# Redesigning a Binder for a Rieske Domain

Our target was a Rieske 2Fe-2S domain-containing protein from a bacterium. Rieske domains hold a two-iron, two-sulfur cluster between two cysteines and two histidines.

Target sequence: MKHGEFIRVCSLDEVPAGEARAFTVEGYDIAIFNTGDELYAIENRCPHMGAELAEGEMIDRTVCCHEHGWVIDLETGEVVDQEESGVATFPVQVKDGEILVQLA

The binder was a minibinder of 94 residues, and we began from this design.

Starting binder sequence: REVRIDIRVEDGEVVVEVDGREVRVRPPYRDRRGRTLRFAVIPLDEDDEDRVVVFFRVDGDRIELVKVFNPRRNRWVVRDVEVDGNRIRIRLER

Predicted complex (target, then binder):
């Protein structure tokens, strides 16, 4: 079973479809992406130079880092065009209009 | 300074050229269900990290441009984008 609790981050309407927002939750810097179809939560720091991923360009289920264009898969956290380590991802739930994430 | 990018489908294969030279691009990105978003990462300068990312879809011998992402738009300007059935051509200037 799951080992961590889901923690409330924000209301769903704070992250409209097609948008992303950054939050600090219990010391974690989290970016929440709303693709319109799904919600994704990942570390908000690009593994290359630490740029905020919530400010990147969202395309399909990826985000392109705003500084150097690293392409990160929102579901897996992997850097799609590199063999480098990606970013952490966090399970997301919506409960009663609220977005919750499960921190590792 | 000028860079010309040509992305086309030939015999079922995607070919990317930069200033007339064929470049290797990473295999197409596939989501966990095998859906067909494809992209090419084009270096604009050998020693700098300047690059442009072109997102596109291929359906048979047709190519559809999805996005030209230019993170260095304060240094490189996209001057032309042409899409012609099986080919995308992009011209950037510094």
């Amino acid at each position: 079973m799951k080992h961590g609790e889901f923690i409330r981050v924000c209301s769903l309407d704070e992250v409209p479809a097609g948008e992303a927002r950054a939050f600090t939750v219990e010391g974690y810097d989290i970016a929440i992406f709303n693709t319109g179809d799904e919600l994704y939560a990942i570390e908000n720091r690009c593994p290359h130079m630490g740029a905020e991923l919530a400010e990147g360009e969202m395309i399909d289920r990826t985000v392109c880092c705003h500084e150097h264009g690293w392409v990160i898969d929102l579901e897996t956290g992997e850097v799609v065009d590199q063999e480098e380590s990606g970013v952490a991802t966090f399970p997301v739930q919506v409960k009663d209009g609220e977005i919750l994430v499960q921190l590792a | 300074r000028e860079v010309r990018i040509d992305i086309r489908v030939e015999d079922g294969e995607v070919v990317v050229e930069v200033d007339g030279r064929e470049v290797r691009v990473r295999p197409p990105y596939r989501d966990r269900r095998g859906r067909t978003l494809r992209f090419a990462v084009i270096p604009l300068d050998e020693d700098d990290e300047d690059r442009v990312v072109v997102f596109f879809r291929v359906d048979g011998d047709r190519i559809e441009l999805v996005k030209v992402f230019n993170p260095r738009r304060n240094r490189w300007v996209v001057r032309d984008v042409e899409v012609d059935g099986n080919r995308i051509r992009i011209r950037l200037e510094r």

None of these proteins was made or tested: the structures and the binding effects alike are computed predictions.

The site on the target mixed two kinds of surface. Ile59, Cys64 and Val71 offered greasy strand contacts, while Glu57, Asp60, Glu67 and Asp81 supplied negative charge. Arg61 was a positive exception, and His66, His68 and Gly69 lined a loop with exposed backbone. At each step, mutations were made in the best design so far, which I will call the parent sequence.

## Val53Tyr with Phe55Thr

Both residues sat on the binder's fifth strand. Val53 only grazed the target's Gly69 and Val71, while Phe55 lay against Ile59 and Cys64. Against the parent sequence, the pair likely lost on binding. The model could not place the variant reliably, so there were no new contacts to read. Small, polar threonine probably could not replace phenylalanine's greasy surface. The parent sequence stayed.

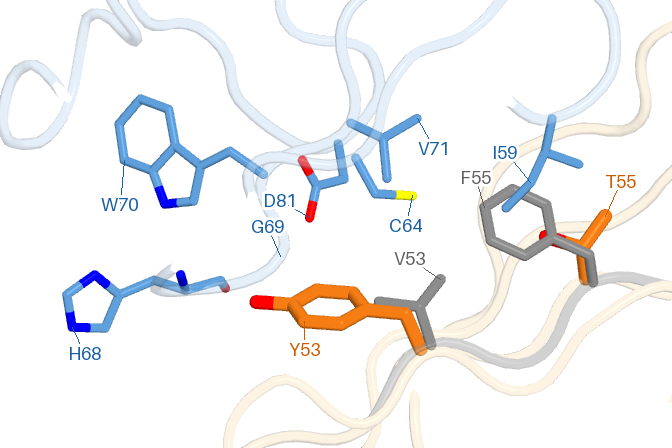
Val53Tyr and Phe55Thr laid onto the earlier design's pose, with the old side chains gray, the new ones orange, and target residues including Ile59, Cys64 and Gly69 blue. The close-ups each come from a single predicted structure, whose polar contacts are dashed; only those that persist from model to model count as bonds in the text.

## Val41Asn

This mutation came alone. Val41, on the fourth strand, rested against the target's Asp81. Scored against the target, Val41Asn gave a predicted gain in affinity. The asparagine side chain hydrogen-bonded to the backbone of His68 and Gly69, a plausible reason, since valine's side chain cannot hydrogen-bond. Val41Asn was carried forward.

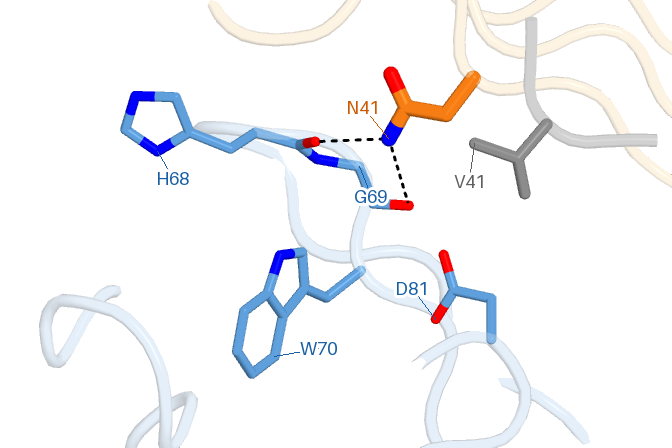
Val41Asn beside target residues His68, Gly69, Trp70 and Asp81.

## Pro27Arg with Pro71Leu

Here two loop prolines were replaced. Pro27 had no lasting contact with the target; Pro71 sat against Glu67 and His68. After both mutations, the binder was predicted to hold the target more tightly than the parent sequence did. Arg27 formed a salt bridge with the target's Glu83, and Leu71 covered His66, His68 and Gly69. Added charge pairing and greasy contact may both have helped, but the step could not separate them. Both were kept.

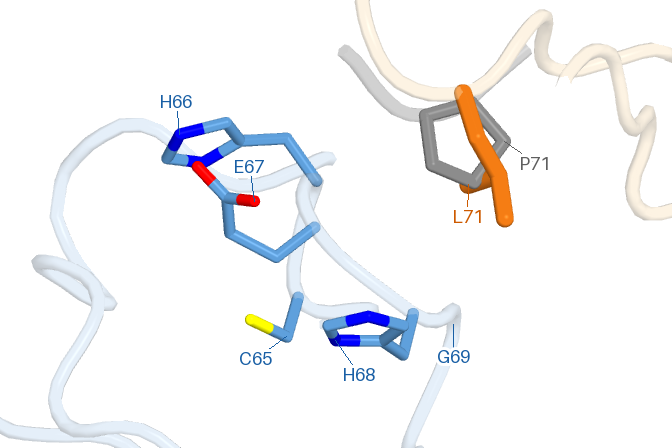
Pro71Leu near target residues Cys65, His66, Glu67, His68 and Gly69.

## Val53Tyr with Arg57His

Tyrosine returned at position 53, with a new partner on the same strand. Val53 now touched Cys64, and Arg57 made a salt bridge with the target's Asp60. Against the parent sequence, this pair likely lost on binding. Tyr53 reached Gly69 and the backbone of His68, but His57 kept only a hydrogen bond to Asp60. The weaker charge pairing may have contributed. The parent sequence stayed.

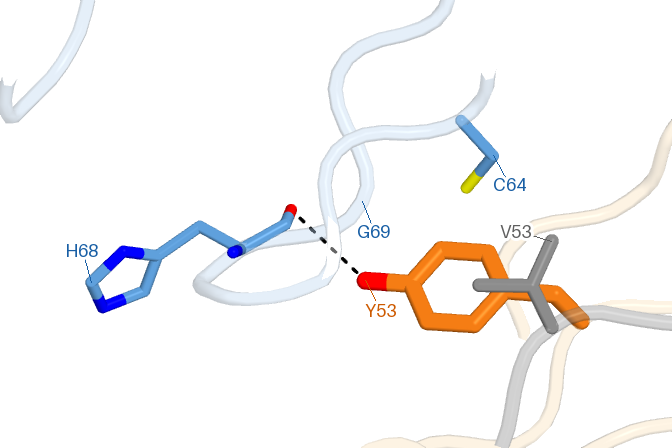
Val53Tyr with target residues Cys64, His68 and Gly69.

## Asn41Ile with Phe55Pro

Asn41 was hydrogen-bonded to the backbone of His68, and Phe55 covered Ile59, Cys64 and Val71. Scored against the target, the double variant showed a predicted loss in affinity. Ile41 leaned on Asp81 instead, and Pro55 retained only Ile59. Losing a polar contact and an aromatic ring together would fit the result, though neither could be blamed alone. Neither mutation was kept.

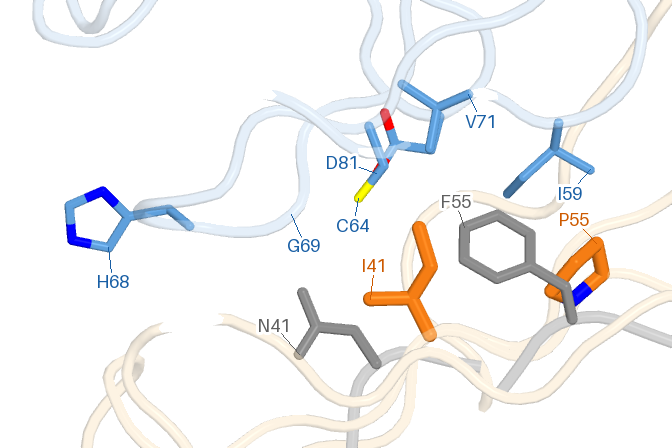
Asn41Ile and Phe55Pro near target residues including Ile59, Cys64, His68 and Asp81.

## Arg32Tyr with Phe55Met

Arg32, in a loop, paired with the target's Glu75, while Phe55 still covered Ile59, Cys64 and Val71. After these mutations, the binder was expected to grip the target more loosely than the parent sequence did. Tyr32 moved against Arg61, and Met55 touched only Ile59. The lost salt bridge and the smaller greasy contact were both possible reasons. The parent sequence stayed.

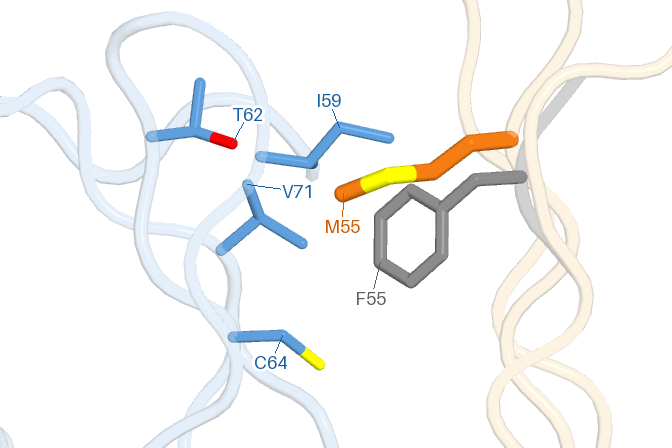
Phe55Met with target residues Ile59, Thr62, Cys64 and Val71.

## Arg33Asn with Arg72Tyr

Both arginines were in loops. Arg33 paired with the target's Asp37, though it also sat near the like-charged Arg61. Arg72 made a salt bridge with Glu67, along with hydrogen bonds to His66, Glu67 and His68. Against the parent sequence, the pair likely lost on binding. Neither new residue kept a steady contact, and two positive charges facing acidic residues were gone, which probably mattered. Neither mutation went forward.

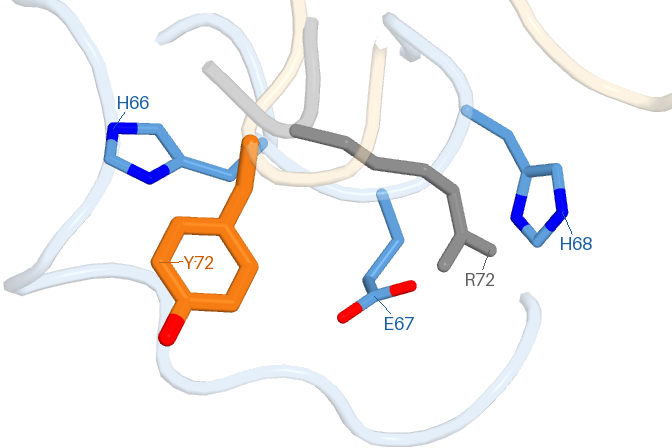
Arg72Tyr beside target residues His66, Glu67 and His68.

## Val53Asn with Arg72Thr

Val53 touched Cys64, and Arg72 held the same network around Glu67. Scored against the target, this variant showed a large predicted loss in affinity. It had no dependable pose, so its contacts could not be read. Uncharged threonine could not have replaced arginine's pairing with Glu67, but the asparagine may have contributed too. The parent sequence stayed.

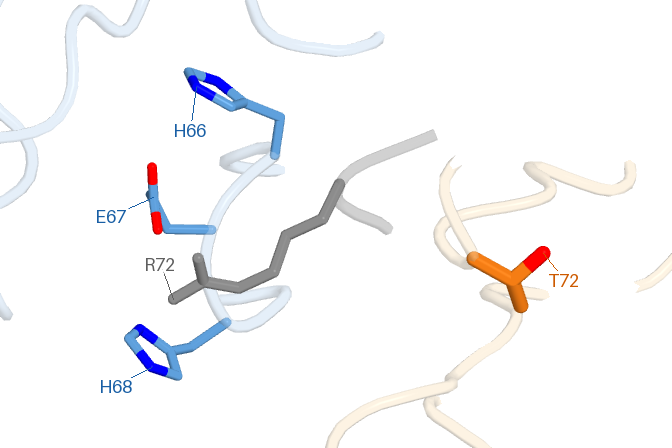
Arg72Thr laid onto the earlier design's pose, near target residues His66, Glu67 and His68.

## Leu37Tyr with Phe69Arg

Leu37, on the fourth strand, lay on Ile59. Phe69, on the sixth, covered Glu57, Cys64 and His66. After both mutations, the binder was predicted to hold on far more loosely than the parent sequence did. Again, no reliable pose emerged. Placing a charged arginine where an aromatic ring had met Cys64 was a likely problem, although Leu37Tyr was not tested separately. Both were dropped.

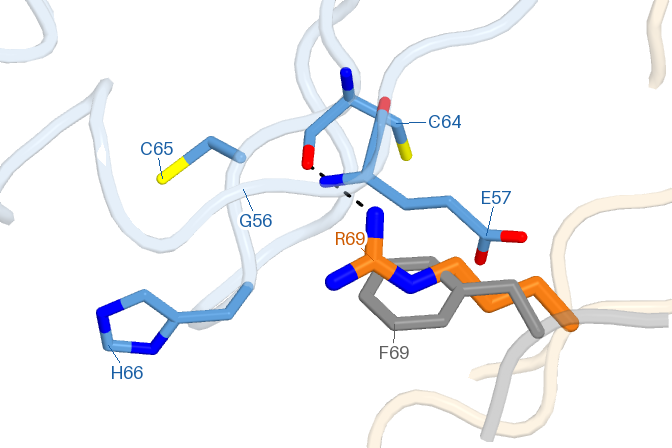
Phe69Arg with target residues Gly56, Glu57, Cys64, Cys65 and His66.

## Val53Lys with Leu71Ser

Val53 touched Cys64, and Leu71 covered His66, His68 and Gly69. Against the parent sequence, the pair likely lost on binding. Lys53 did find Val71 and the backbone of Gly69, but Ser71 only skimmed His66 and Glu67. Serine's small, polar side chain probably gave up useful greasy contact. The parent sequence stayed.

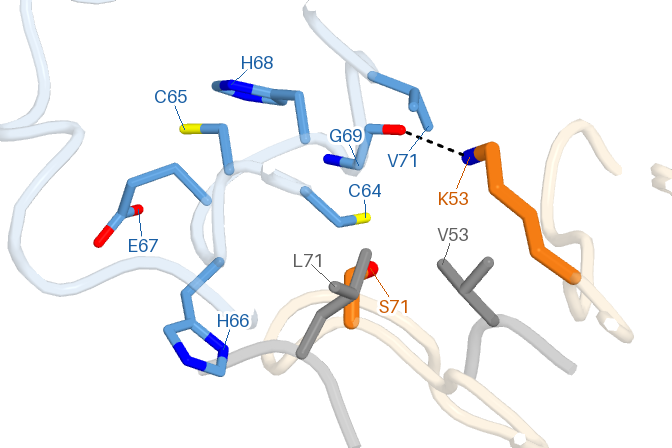
Val53Lys and Leu71Ser near target residues including Cys64, His66, His68 and Gly69.

## Val3Ala with Tyr29Ile

Val3, on the first strand, did not touch the target. Tyr29, on the third, lay against Thr62, Asp73 and Val80 and hydrogen-bonded to Asp73. Scored against the target, the double variant showed a large predicted gain in affinity. Curiously, Ile29 made only light contact with Thr62 and Val80, and Ala3 made none. Arg27, however, now met Val80 and formed a salt bridge with Asp81. The smaller isoleucine may have given it room. Both mutations were carried forward.

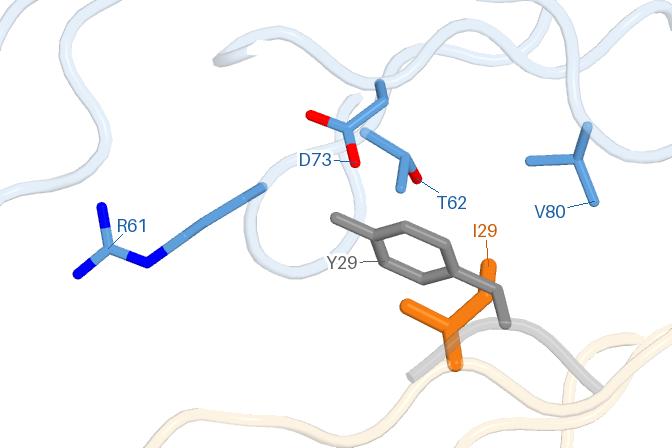
Tyr29Ile with target residues Arg61, Thr62, Asp73 and Val80.

## Leu37Pro with Val53Ala

Leu37 rested on Ile59, and Val53 on Cys64. After these mutations, the binder was expected to hold the target much more loosely than the parent sequence did. Pro37 still met Ile59 and added Asp60, but Ala53 lost its contact and the whole pose shifted. Proline fits poorly within a strand, which may explain part of this. The parent sequence stayed.

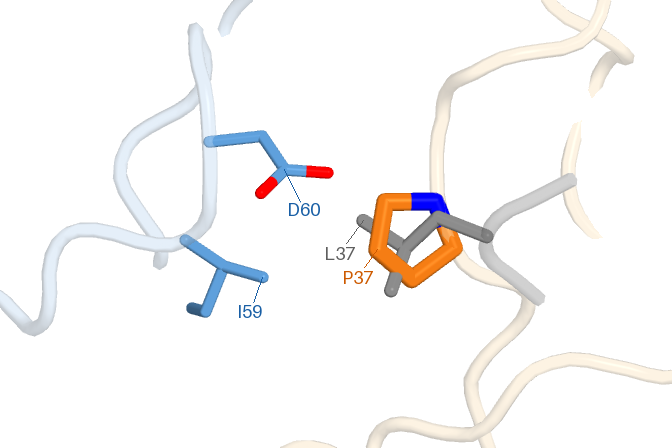
Leu37Pro beside target residues Ile59 and Asp60.

## Arg72Asn

This time position 72 changed alone. Arg72 paired with Glu67, lay against His66 and Glu67, and shared a backbone hydrogen bond with His66. Against the parent sequence, Arg72Asn likely lost on binding. Asn72 had no steady contact with the target. Asparagine carries no charge to pair with Glu67, the likeliest reason. The arginine was retained.

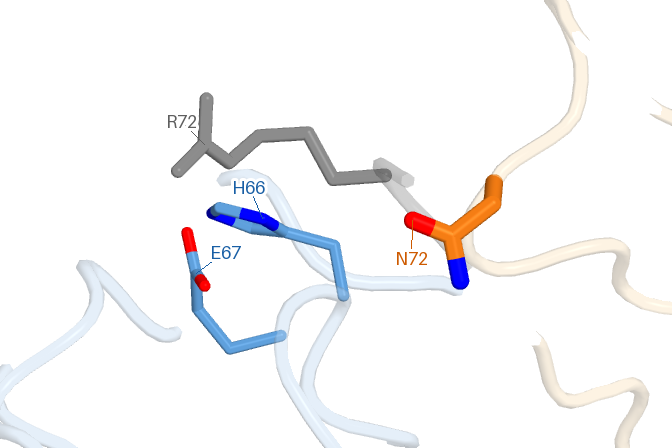
Arg72Asn with target residues His66 and Glu67.

## Leu71Met with Arg73Gln

Leu71 covered His66, His68 and Gly69; its loop neighbor Arg73 merely grazed Glu67 and His68. Scored against the target, the pair showed a large predicted loss in affinity. Yet Met71 met the same three residues as leucine had, and Gln73 lost only a faint contact. The contacts do not explain so large a drop. The parent sequence stayed.

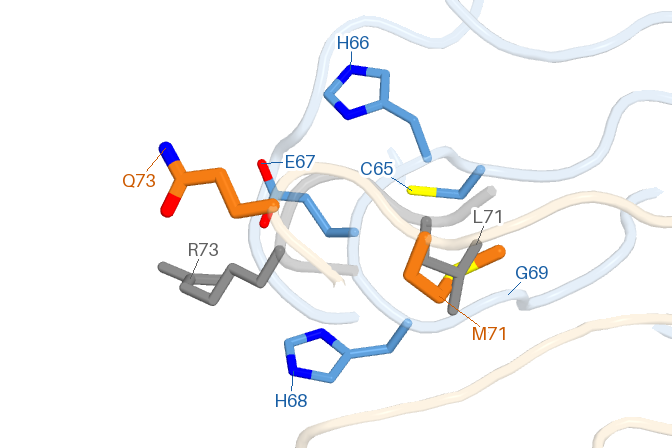
Leu71Met and Arg73Gln near target residues Cys65, His66, Glu67, His68 and Gly69.

## Arg32Tyr with Leu71Thr

Arg32 now paired with the target's Glu38 while sitting close to Arg61, and Leu71 kept its usual three contacts. After both mutations, the binder was predicted to hold on about as tightly as the parent sequence did. Tyr32 lay on Asp37, and Thr71 on Glu67 and His68. Relief from Arg61's like charge may have offset the lost salt bridge. With no clear gain, neither was adopted.

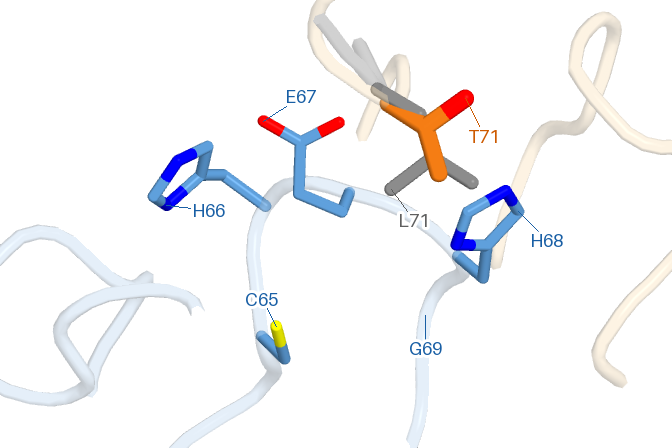
Leu71Thr with target residues Cys65, His66, Glu67, His68 and Gly69.

## Ile63Leu with Phe69Tyr

Both residues were on the sixth strand. Ile63 had no steady target contact; Phe69 covered Glu57, Cys64 and His66. Against the parent sequence, the pair likely won on binding. Tyr69 touched the same three residues, and Leu63 still touched none, so the contacts did not account for the gain. Tyrosine's polar hydroxyl may suit this partly charged patch better. Both mutations were carried forward.

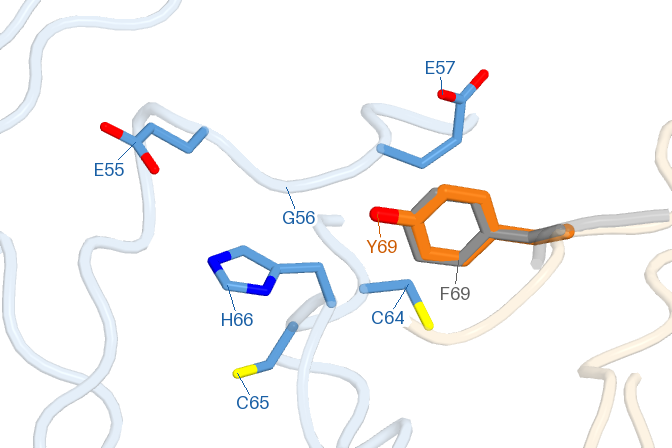
Phe69Tyr near target residues including Glu57, Cys64 and His66.

## Phe55Ile with Leu71Tyr

Phe55 covered Ile59, Cys64 and Val71, and Leu71 covered His66, His68 and Gly69. Scored against the target, the double variant showed a large predicted loss in affinity. Tyr71 kept its contacts and added Glu67, but Ile55 held only Ile59. Isoleucine, smaller and not aromatic, probably filled the greasy patch less well. The parent sequence stayed.

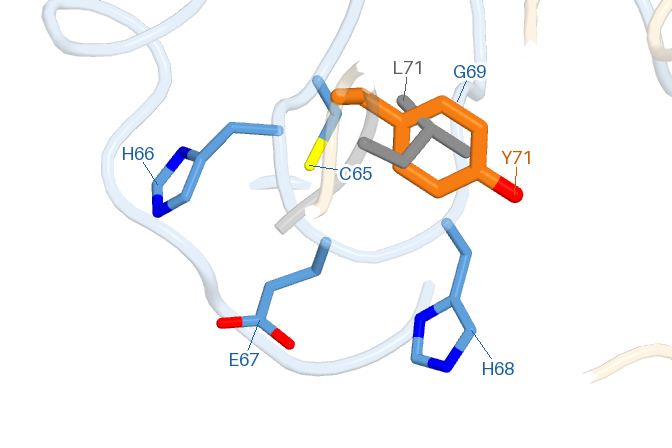
Leu71Tyr with target residues Cys65, His66, Glu67, His68 and Gly69.

## Arg32Gln with Leu71Ile

Arg32 lay on Asp60 and Arg61, with its backbone hydrogen-bonded to Asp60; Leu71 was unchanged. After both mutations, the binder was expected to hold the target about as tightly as the parent sequence did. Gln32 met Asp37 and Arg61 and hydrogen-bonded to the target's Tyr40, while Ile71 covered Glu67, His68 and Gly69. Isoleucine's similar size and greasiness may explain the small effect. Neither was adopted.

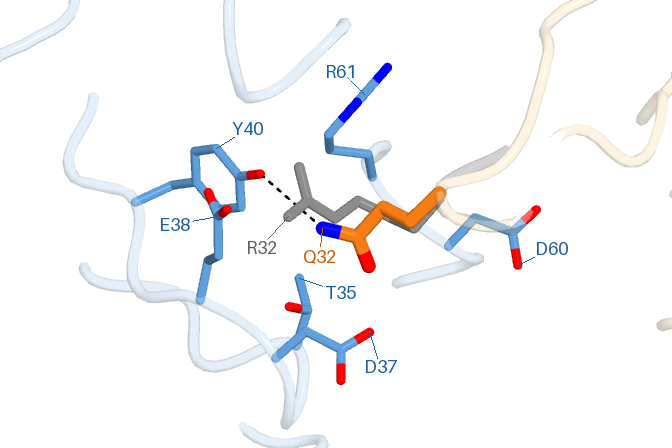
Arg32Gln near target residues including Asp37, Tyr40, Asp60 and Arg61.

## Arg27His with Tyr69Phe

Arg27 lay on Val80 and Asp81, with both a salt bridge and a backbone hydrogen bond to Asp81. Tyr69 covered Glu57, Cys64 and His66. Against the parent sequence, the pair likely lost on binding by a wide margin. His27 kept only the backbone hydrogen bond, whereas Phe69 kept all of tyrosine's contacts. Losing the salt bridge to Asp81 was a likely cause, though the missing hydroxyl may have added to it. The parent sequence stayed, and it was the best design overall.

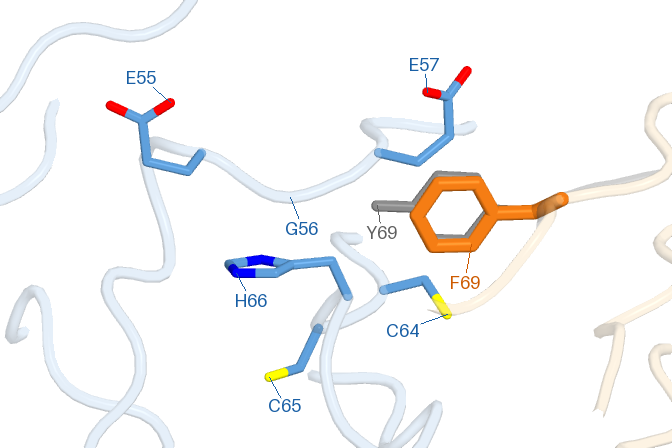
Tyr69Phe with target residues including Glu57, Cys64 and His66.

## What this target wants from a binder

The best design combined Val3Ala, Pro27Arg, Tyr29Ile, Val41Asn, Ile63Leu, Phe69Tyr and Pro71Leu. It was predicted to bind far more tightly than the starting design.

Final binder sequence: REARIDIRVEDGEVVVEVDGREVRVRRPIRDRRGRTLRFANIPLDEDDEDRVVVFFRVDGDRLELVKVYNLRRNRWVVRDVEVDGNRIRIRLER

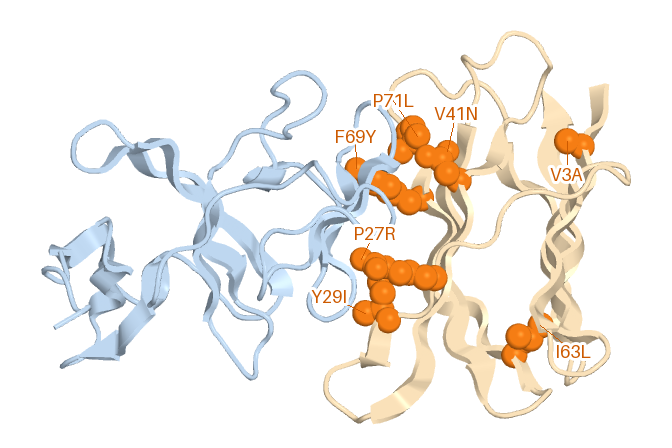
The whole final complex, target pale blue and binder pale orange, with side chains that differ from the start shown as orange spheres.

The predictions favor a greasy center with charged and polar contacts around it. At position 55, keep phenylalanine against Ile59, Cys64 and Val71: threonine, proline, methionine and isoleucine all appeared in losing pairs. Valine at 53 and leucine at 37 also outlasted every substitute, though none was tested alone. At 69 the predictions favor an aromatic residue, with tyrosine ahead of phenylalanine, but both comparisons included another mutation. Arginine there came with a large loss.

Around that center, positive charge should face the target's acids. Arg72 has the clearest support, because asparagine lost when tested alone, and tyrosine and threonine fared no better in pairs. Arg27 opposite Asp81 looks valuable too, with less certainty. Asn41 is well supported for reaching the backbone near His68, since that gain came from a single mutation.

Position 71 favors a medium-sized greasy side chain. Leucine served well, and isoleucine and threonine appeared in pairs that roughly tied, whereas serine, methionine and tyrosine appeared in losing ones. Position 32 seems more forgiving. At 29, isoleucine's modest contacts accompanied a large gain, a reminder that a side chain may matter through its neighbors. Above all, the predictions advise against shrinking the greasy center or removing the positive charges that face Glu67 and Asp81.